Interviewer: The target is a chorismate mutase from Streptomycetaceae: MNRRQPKELWFVAQQSTGDLTAKAVEIDAHAAIEIDRQEIDTLDSKIIELIQSRHRVSFRIQQRRQGEGGPRTVLAREMVVIDRYRQALGPEGTTLVTDILRLCRGPAPESAASTESDHGEPTP

The starting design is a 93-residue minibinder: GKKRRNRLYKKAGKKFIKLLRKAERLLRKGKIDAEGLDYLEGEVLIQAFNYVNAVNASDDPKYLKRVLKRVEKKISRKIDEVARENKRRLRRQ

Predicted complex (target, then binder):
């Protein structure tokens, strides 16, 4: 008559190993956190690459608009982008995307005077 | 909804673009420099950010019209300030 089910033995084992179980849970939490940190590192690499890719696309668009004589920035489009980030990420998303847009816009072009390139370096 | 907000952004964007074109003309005339234009483009983006927040906070068209006028005036003042600062800098040379 083996009436003592494995469930009952399992309960007893849990009680008698309570201190060891707490230590094992703490060790598991440290390992899980380290795995999660590695996942965060991977996600951050992807986010950085996407921002860099966005910058390259934004630069191409900007060059094409300047060739057409238009401004570097289309404000209606940028407000749509800001709104999109706000809807997806909340008010902090609005701040985040403003910095992304600044990064992707880059500095204003210099005036037409590009005299630095013509030192007339002679030594030939 | 989204369609309403996008229509408001289209209208506001036309006004902001006119102000940026004014700043670009000042650059071509030497009244501001490239650093000044870069600053002004950043200021327009800040005001676009403020307008998006206002559109998301209220449906009142009279309020949003006032906000739009306020952000336009801020940008216009910044353009004038940058031009004045550039004029002062050039006189020191």
């Amino acid at each position: 008559m083996n009436r003592r089910q494995p469930k009952e033995l399992w309960f007893v084992a849990q009680q008698s190993t309570g201190d060891l179980t707490a230590k094992a849970v703490e060790i598991d939490a440290h390992a899980a956190i380290e795995i999660d940190r590695q996942e965060i590192d991977t996600l951050d690499s992807k986010i950085i690459e996407l921002i860099q890719s966005r910058h390259r696309v934004s630069f191409r668009i900007q060059q094409r608009r300047q060739g057409e004589g238009g401004p570097r920035t289309v404000l209606a489009r940028e407000m749509v982008v800001i709104d999109r980030y706000r809807q997806a990420l909340g008010p902090e998303g609005t701040t985040l995307v403003t910095d992304i847009l600044r990064l992707c816009r880059g500095p204003a072009p210099e005036s037409a005077a590009s005299t630095e390139s013509d030192h007339g370096e002679p030594t030939p | 909804g989204k369609k309403r907000r996008n229509r408001l952004y289209k209208k506001a964007g036309k006004k902001f673009i006119k102000l940026l074109r004014k700043a670009e003309r000042l650059l071509r005339k030497g009244k501001i420099d490239a650093e000044g234009l870069d600053y002004l483009e950043g200021e327009v983006l800040i005001q676009a950010f403020n307008y998006v927040n206002a559109v998301n906070a209220s449906d009142d068209p009279k309020y949003l019209k006032r906000v739009l006028k306020r952000v336009e005036k801020k940008i216009s003042r910044k353009i004038d300030e940058v031009a004045r600062e550039n004029k002062r800098r050039l006189r020191r040379q």

Where do they meet?

Designer: Binder helices 1 and 2 lie against a mostly helical site. There the target offers nonpolar L75, M79 and I82, acidic D83, and the arginines R72, R102 and R105. All structures and binding effects here are computed from modelled interfaces, and none is measured. Each mutant is compared with the parent, meaning the best design so far.

Interviewer: What does E41L do in helix 2?

Designer: Predicted affinity falls. Binder E41 forms salt bridges with target R72 and R105, which an uncharged leucine cannot do. That loss is a plausible cause, although the mutant cannot be placed reliably on the target. The glutamate stays.

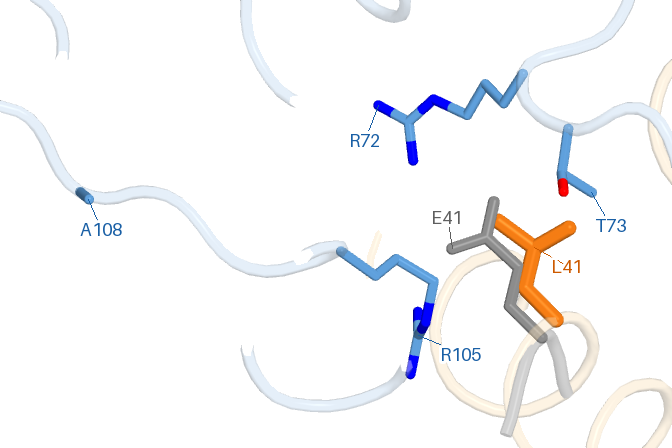
E41L with target R72, T73, R105 and A108, showing the old side chain in gray, the new one in orange and target residues in blue. The close-ups each come from a single predicted structure, whose polar contacts are dashed; the discussion ignores those that don't recur across predictions.

Interviewer: And G13A, in helix 1?

Designer: Predicted binding is essentially unchanged. The glycine only grazes target L75, A76 and M79, while alanine's methyl group rests against L75 and A76. There seems to be room for it, but the added contact brings no clear benefit, so the parent keeps G13.

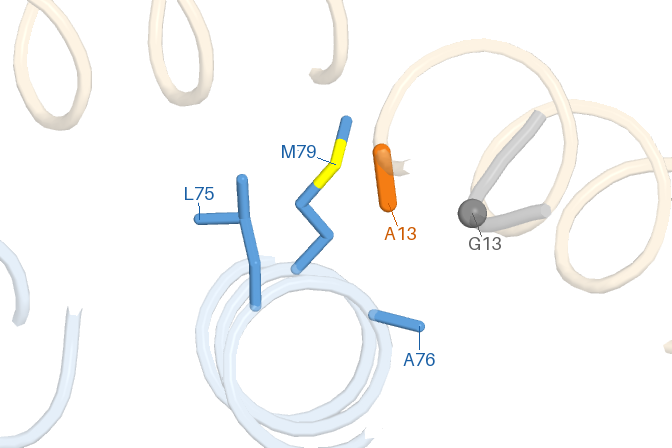
G13A beside target L75, A76 and M79.

Interviewer: How does A48I fare in helix 2?

Designer: It is disfavored by the calculation. Binder A48 sits against target M79, and with isoleucine no dependable complex emerges. A larger, branched side chain probably crowds a spot where the helices approach closely, so alanine remains.

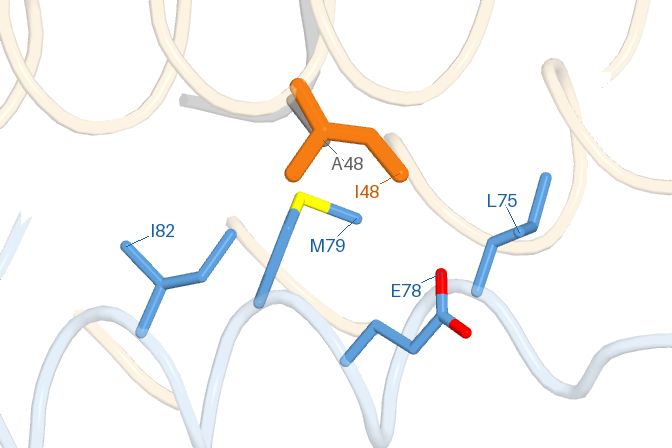
A48I among target L75, E78, M79 and I82.

Interviewer: What about G42D, on the same helix?

Designer: Predicted affinity rises, and this mutant becomes the parent. Glycine hardly reaches target R102 and R105, whereas aspartate lies against R102 and forms salt bridges with both. The gain likely comes from placing a negative charge beside these positive side chains.

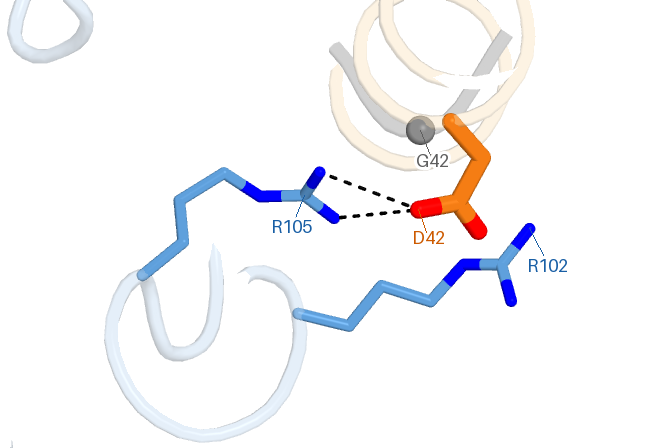
G42D with target R102 and R105.

Interviewer: With D42 in place, what comes of N56I, farther along helix 2?

Designer: It is predicted to bind about as well, and is not kept. Asparagine hydrogen-bonds to target D83 and Q87 and leans on R86. Isoleucine gives up the hydrogen bonds and rests against D83 and R86, while binder R5 loses its packing against D83. The new contact may roughly offset those losses.

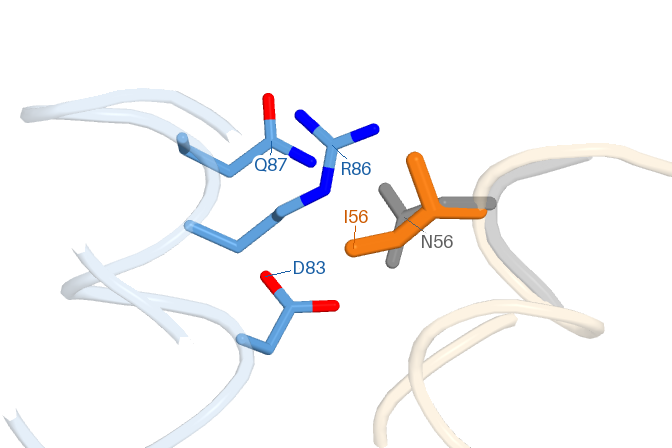
N56I near target D83, R86 and Q87.

Interviewer: What happens with Y9R in helix 1?

Designer: Predicted binding is greatly reduced. Binder Y9 spreads over target M79, V80 and D83 and hydrogen-bonds to D83. The arginine mutant has no trustworthy placement, so I can only infer that a flexible, charged side chain replaces the aromatic ring poorly. Tyrosine stays.

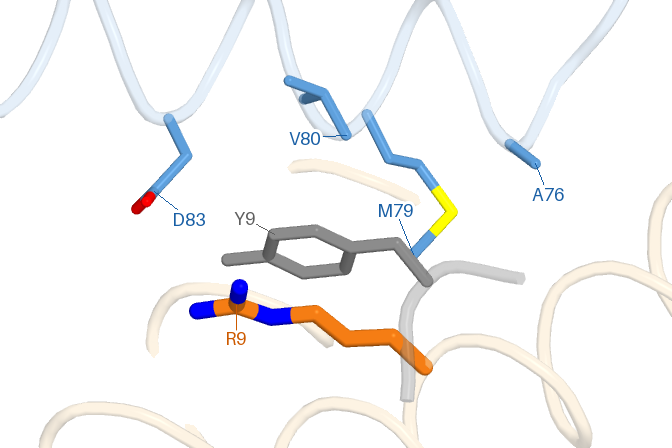
Y9R with target A76, M79, V80 and D83.

Interviewer: And R21Y, also in helix 1?

Designer: The calculation has no real preference, so R21 remains. Arginine and tyrosine both lie against P71 in a target loop. Either the arginine's hydrocarbon stem or a ring can apparently supply that contact.

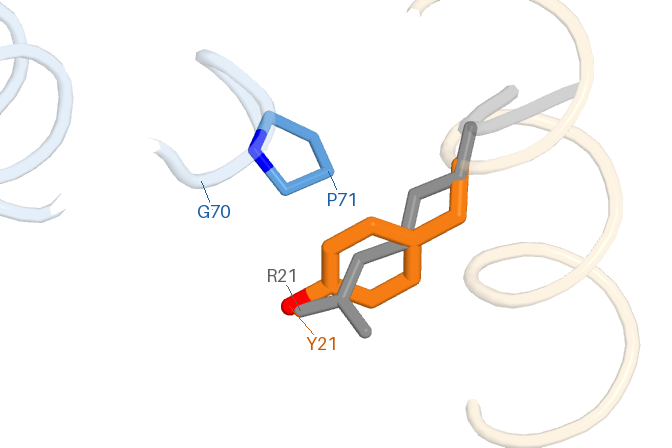
R21Y beside target G70 and P71.

Interviewer: What does L27I do on that helix?

Designer: Predicted affinity holds level, and leucine is retained. Both isomers only brush target A112, which suggests a peripheral position. Binder D42 also loses its packing against target R102, with no evident cost.

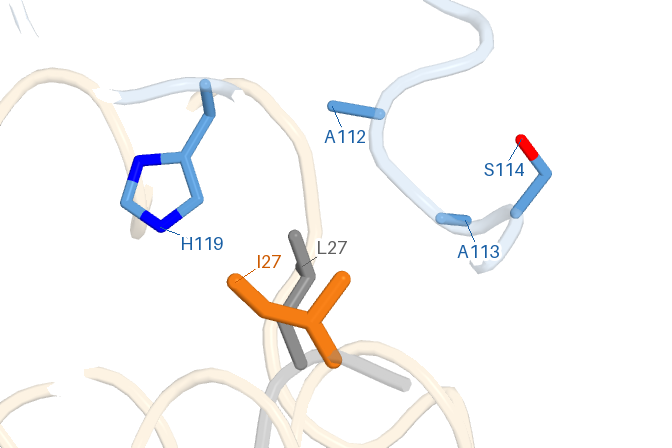
L27I with target A112, A113, S114 and H119.

Interviewer: How does E41L fare now that the parent carries D42?

Designer: It is again predicted to bind worse. The glutamate's salt bridges to target R72 and R105 and its packing against R105 give way to a backbone hydrogen bond with R105. Binder L37 also loses contact with target A108. The neighboring aspartate apparently cannot stand in for E41, which stays.

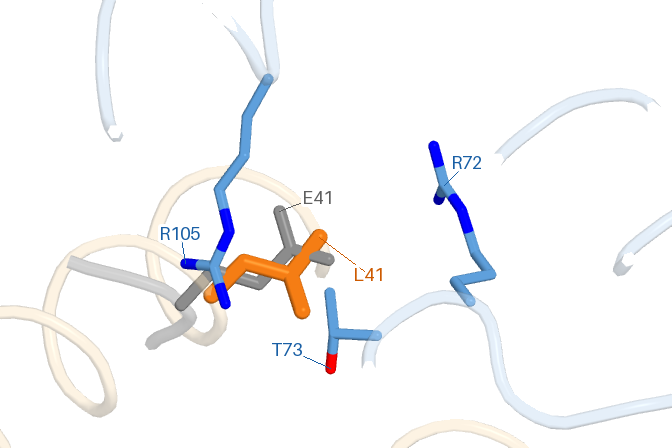
E41L near target R72, T73 and R105.

Interviewer: What about I46Y in helix 2?

Designer: Predicted binding is much the same. In this parent the isoleucine only skims target R102, and tyrosine finds no consistent partner. The larger side chain seems to add no useful surface, so I46 is kept.

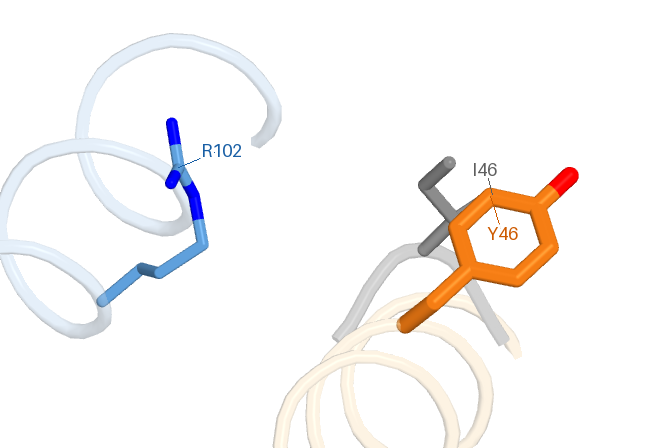
I46Y beside target R102.

Interviewer: And F49A, a turn farther along?

Designer: That substitution is favored by the calculation and joins D42 in the parent. Phenylalanine rests on target T94, whereas alanine meets target I82. Binder A12 meanwhile loses its contact with target M79. Removing the bulky ring may let helix 2 settle more comfortably, though the contacts alone do not establish why.

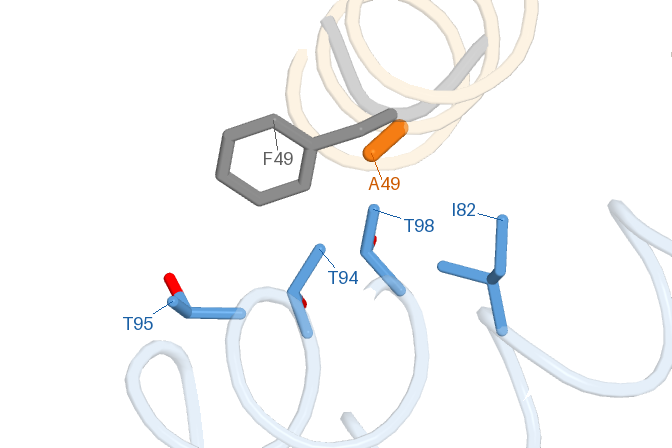
F49A among target I82, T94, T95 and T98.

Interviewer: What is the outcome for V52K, in helix 2?

Designer: The mutant is far less likely to bind, by the model. Binder V52 nestles among target M79, I82 and D83, and lysine yields no reliable bound arrangement. Although D83 offers an opposite charge, fitting a long, charged side chain against the nonpolar residues is probably too costly.

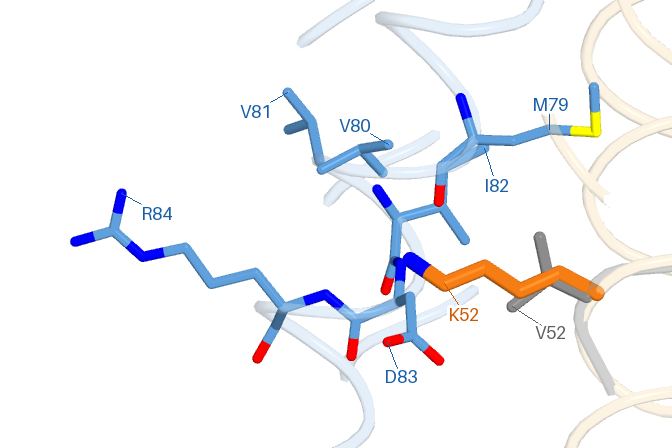
V52K laid onto the parent's pose, with target M79, I82, D83 and their neighbors.

Interviewer: And V52F at the same position?

Designer: Predicted affinity falls steeply here too, and the model cannot settle on a complex. Phenylalanine is nonpolar, so charge cannot explain both results. Both replacements are larger than valine, which suggests that space by target M79, I82 and D83 is tight. The parent keeps V52.

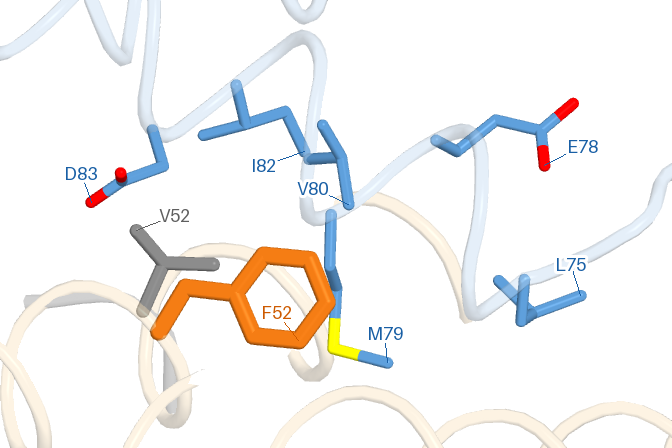
V52F laid onto the parent's pose, with target L75, E78, M79, V80, I82 and D83.

Interviewer: What does Y9R do in the parent that carries A49?

Designer: It is again predicted to bind far worse, and is set aside. This time arginine is modelled against target M79 and D83, with a salt bridge to D83, but the tyrosine's contact with V80 is gone. Binder L20 also leaves target L75, while binder N53 gains packing against target T94. A new salt bridge apparently does not repay the loss of the ring's broad coverage.

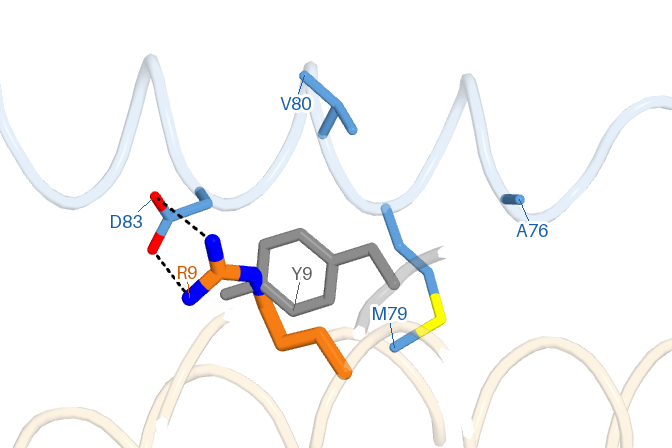
Y9R beside target A76, M79, V80 and D83.

Interviewer: How about N53H in helix 2?

Designer: Predicted affinity hardly moves, so N53 stays. Asparagine hydrogen-bonds to target R86 and T94, while histidine makes only glancing contact with R86. Binder I17 also loses its contact with target L75. The contacts do not explain why these losses cost so little.

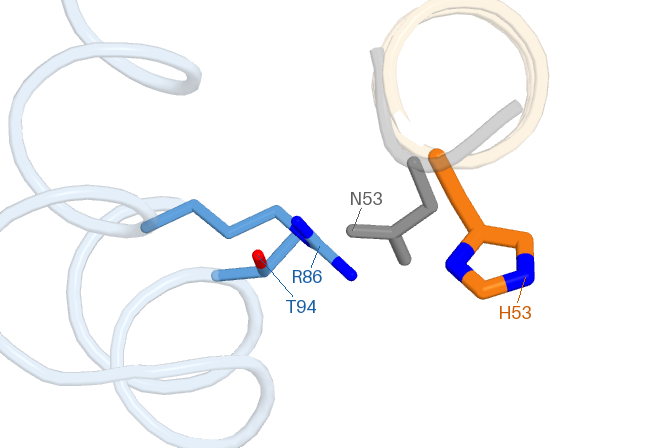
N53H with target R86 and T94.

Interviewer: What comes of I17Q in helix 1?

Designer: Predicted binding is improved, and this mutant is the new parent. Isoleucine rests against target L75, whereas glutamine hydrogen-bonds to the backbone of target T73 and L75. Its amide probably suits the backbone groups available where the target's loop enters a helix. Other shifts may contribute: binder A34 gains contact with target E110, binder L20 leaves L75, and binder D38 loses its salt bridge to target R105.

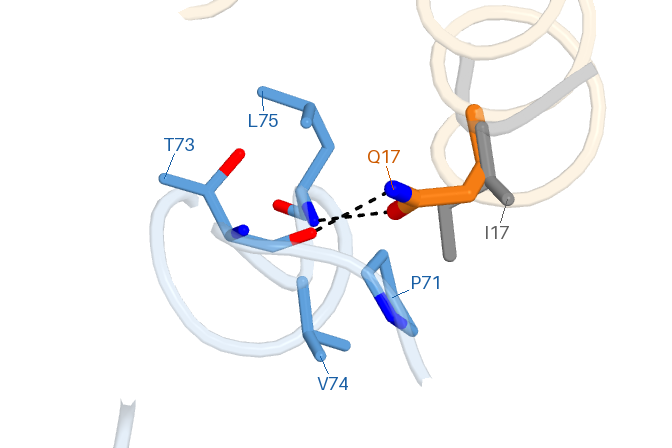
I17Q near target P71, T73, V74 and L75.

Interviewer: And A34S, early in helix 2?

Designer: It is neither favored nor disfavored by the calculation. Alanine touches target E110, and serine touches A108 in the same loop instead. This looks like an even trade between small side chains, and A34 remains.

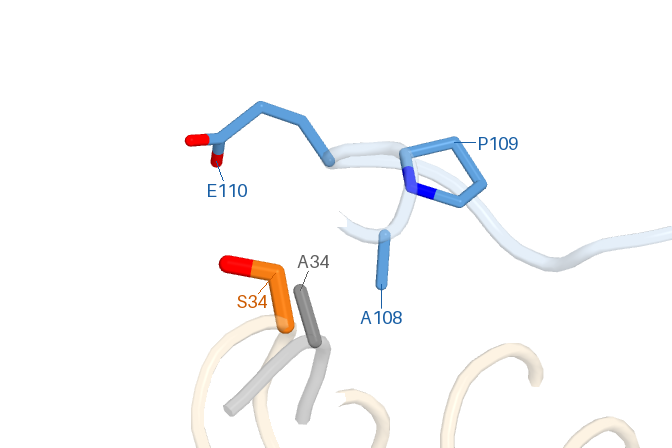
A34S with target A108, P109 and E110.

Interviewer: What does R28I do in helix 1?

Designer: The mutant is about as likely to bind as the parent, by the model. Arginine lies against target A112, while isoleucine has no lasting target contact. Binder D38 regains its salt bridge with target R105, which may compensate. The substitution is not carried forward.

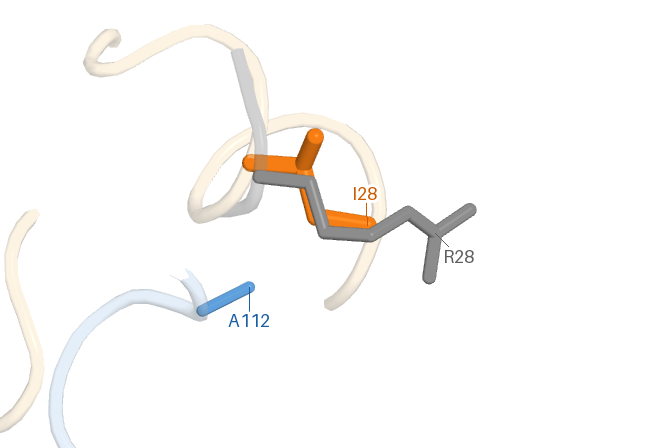
R28I beside target A112.

Interviewer: How does F16I fare on that helix?

Designer: Predicted binding is about unchanged, so F16 stays. Phenylalanine covers target L75 and M79, while isoleucine reaches only L75. A smaller nonpolar residue may suffice because other binder side chains also cover M79.

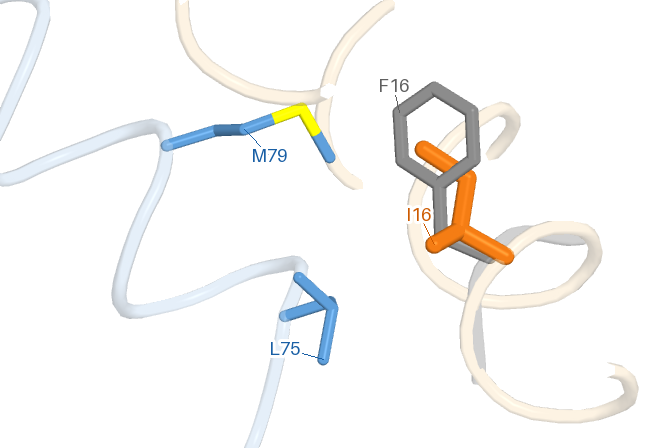
F16I with target L75 and M79.

Interviewer: Which design ranks highest overall?

Designer: The one combining G42D, F49A and I17Q, which has a confidently modelled interface and is predicted to bind far better than the start. Its sequence is: GKKRRNRLYKKAGKKFQKLLRKAERLLRKGKIDAEGLDYLEDEVLIQAANYVNAVNASDDPKYLKRVLKRVEKKISRKIDEVARENKRRLRRQ

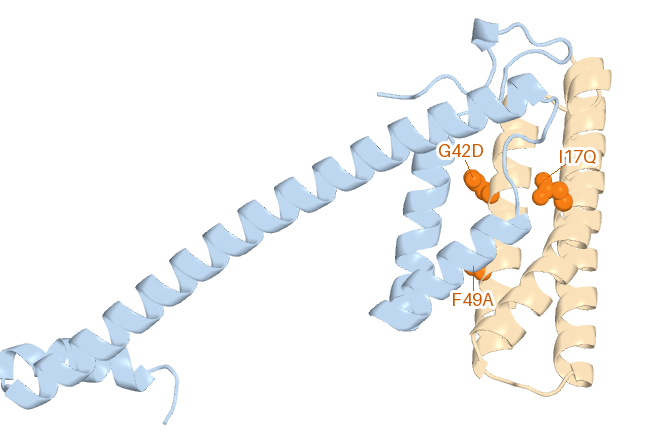
The whole complex, with the target pale blue, the binder pale orange and the side chains from I17Q, G42D and F49A as orange spheres.

Interviewer: So what does this target want from a binder?

Designer: The predictions favor a closely fitted, largely nonpolar center over target M79, V80 and I82. On the binder, that means tyrosine at 9, which also hydrogen-bonds to target D83, and small side chains along helix 2: alanine at 48 and 49, and valine at 52. Beside that center, they favor acidic residues at binder 41 and 42 facing target R72, R102 and R105, and glutamine at binder 17 to meet the backbone of target T73 and L75.

They disfavor extra bulk at binder 48, 49 or 52, arginine in place of Y9, and leucine in place of the charged E41. The substitutions at binder 13, 16, 21, 27, 28, 34, 46, 53 and 56 make little predicted difference, so gaining or losing a contact is a weak guide unless the side chain's size, charge and surroundings are considered too.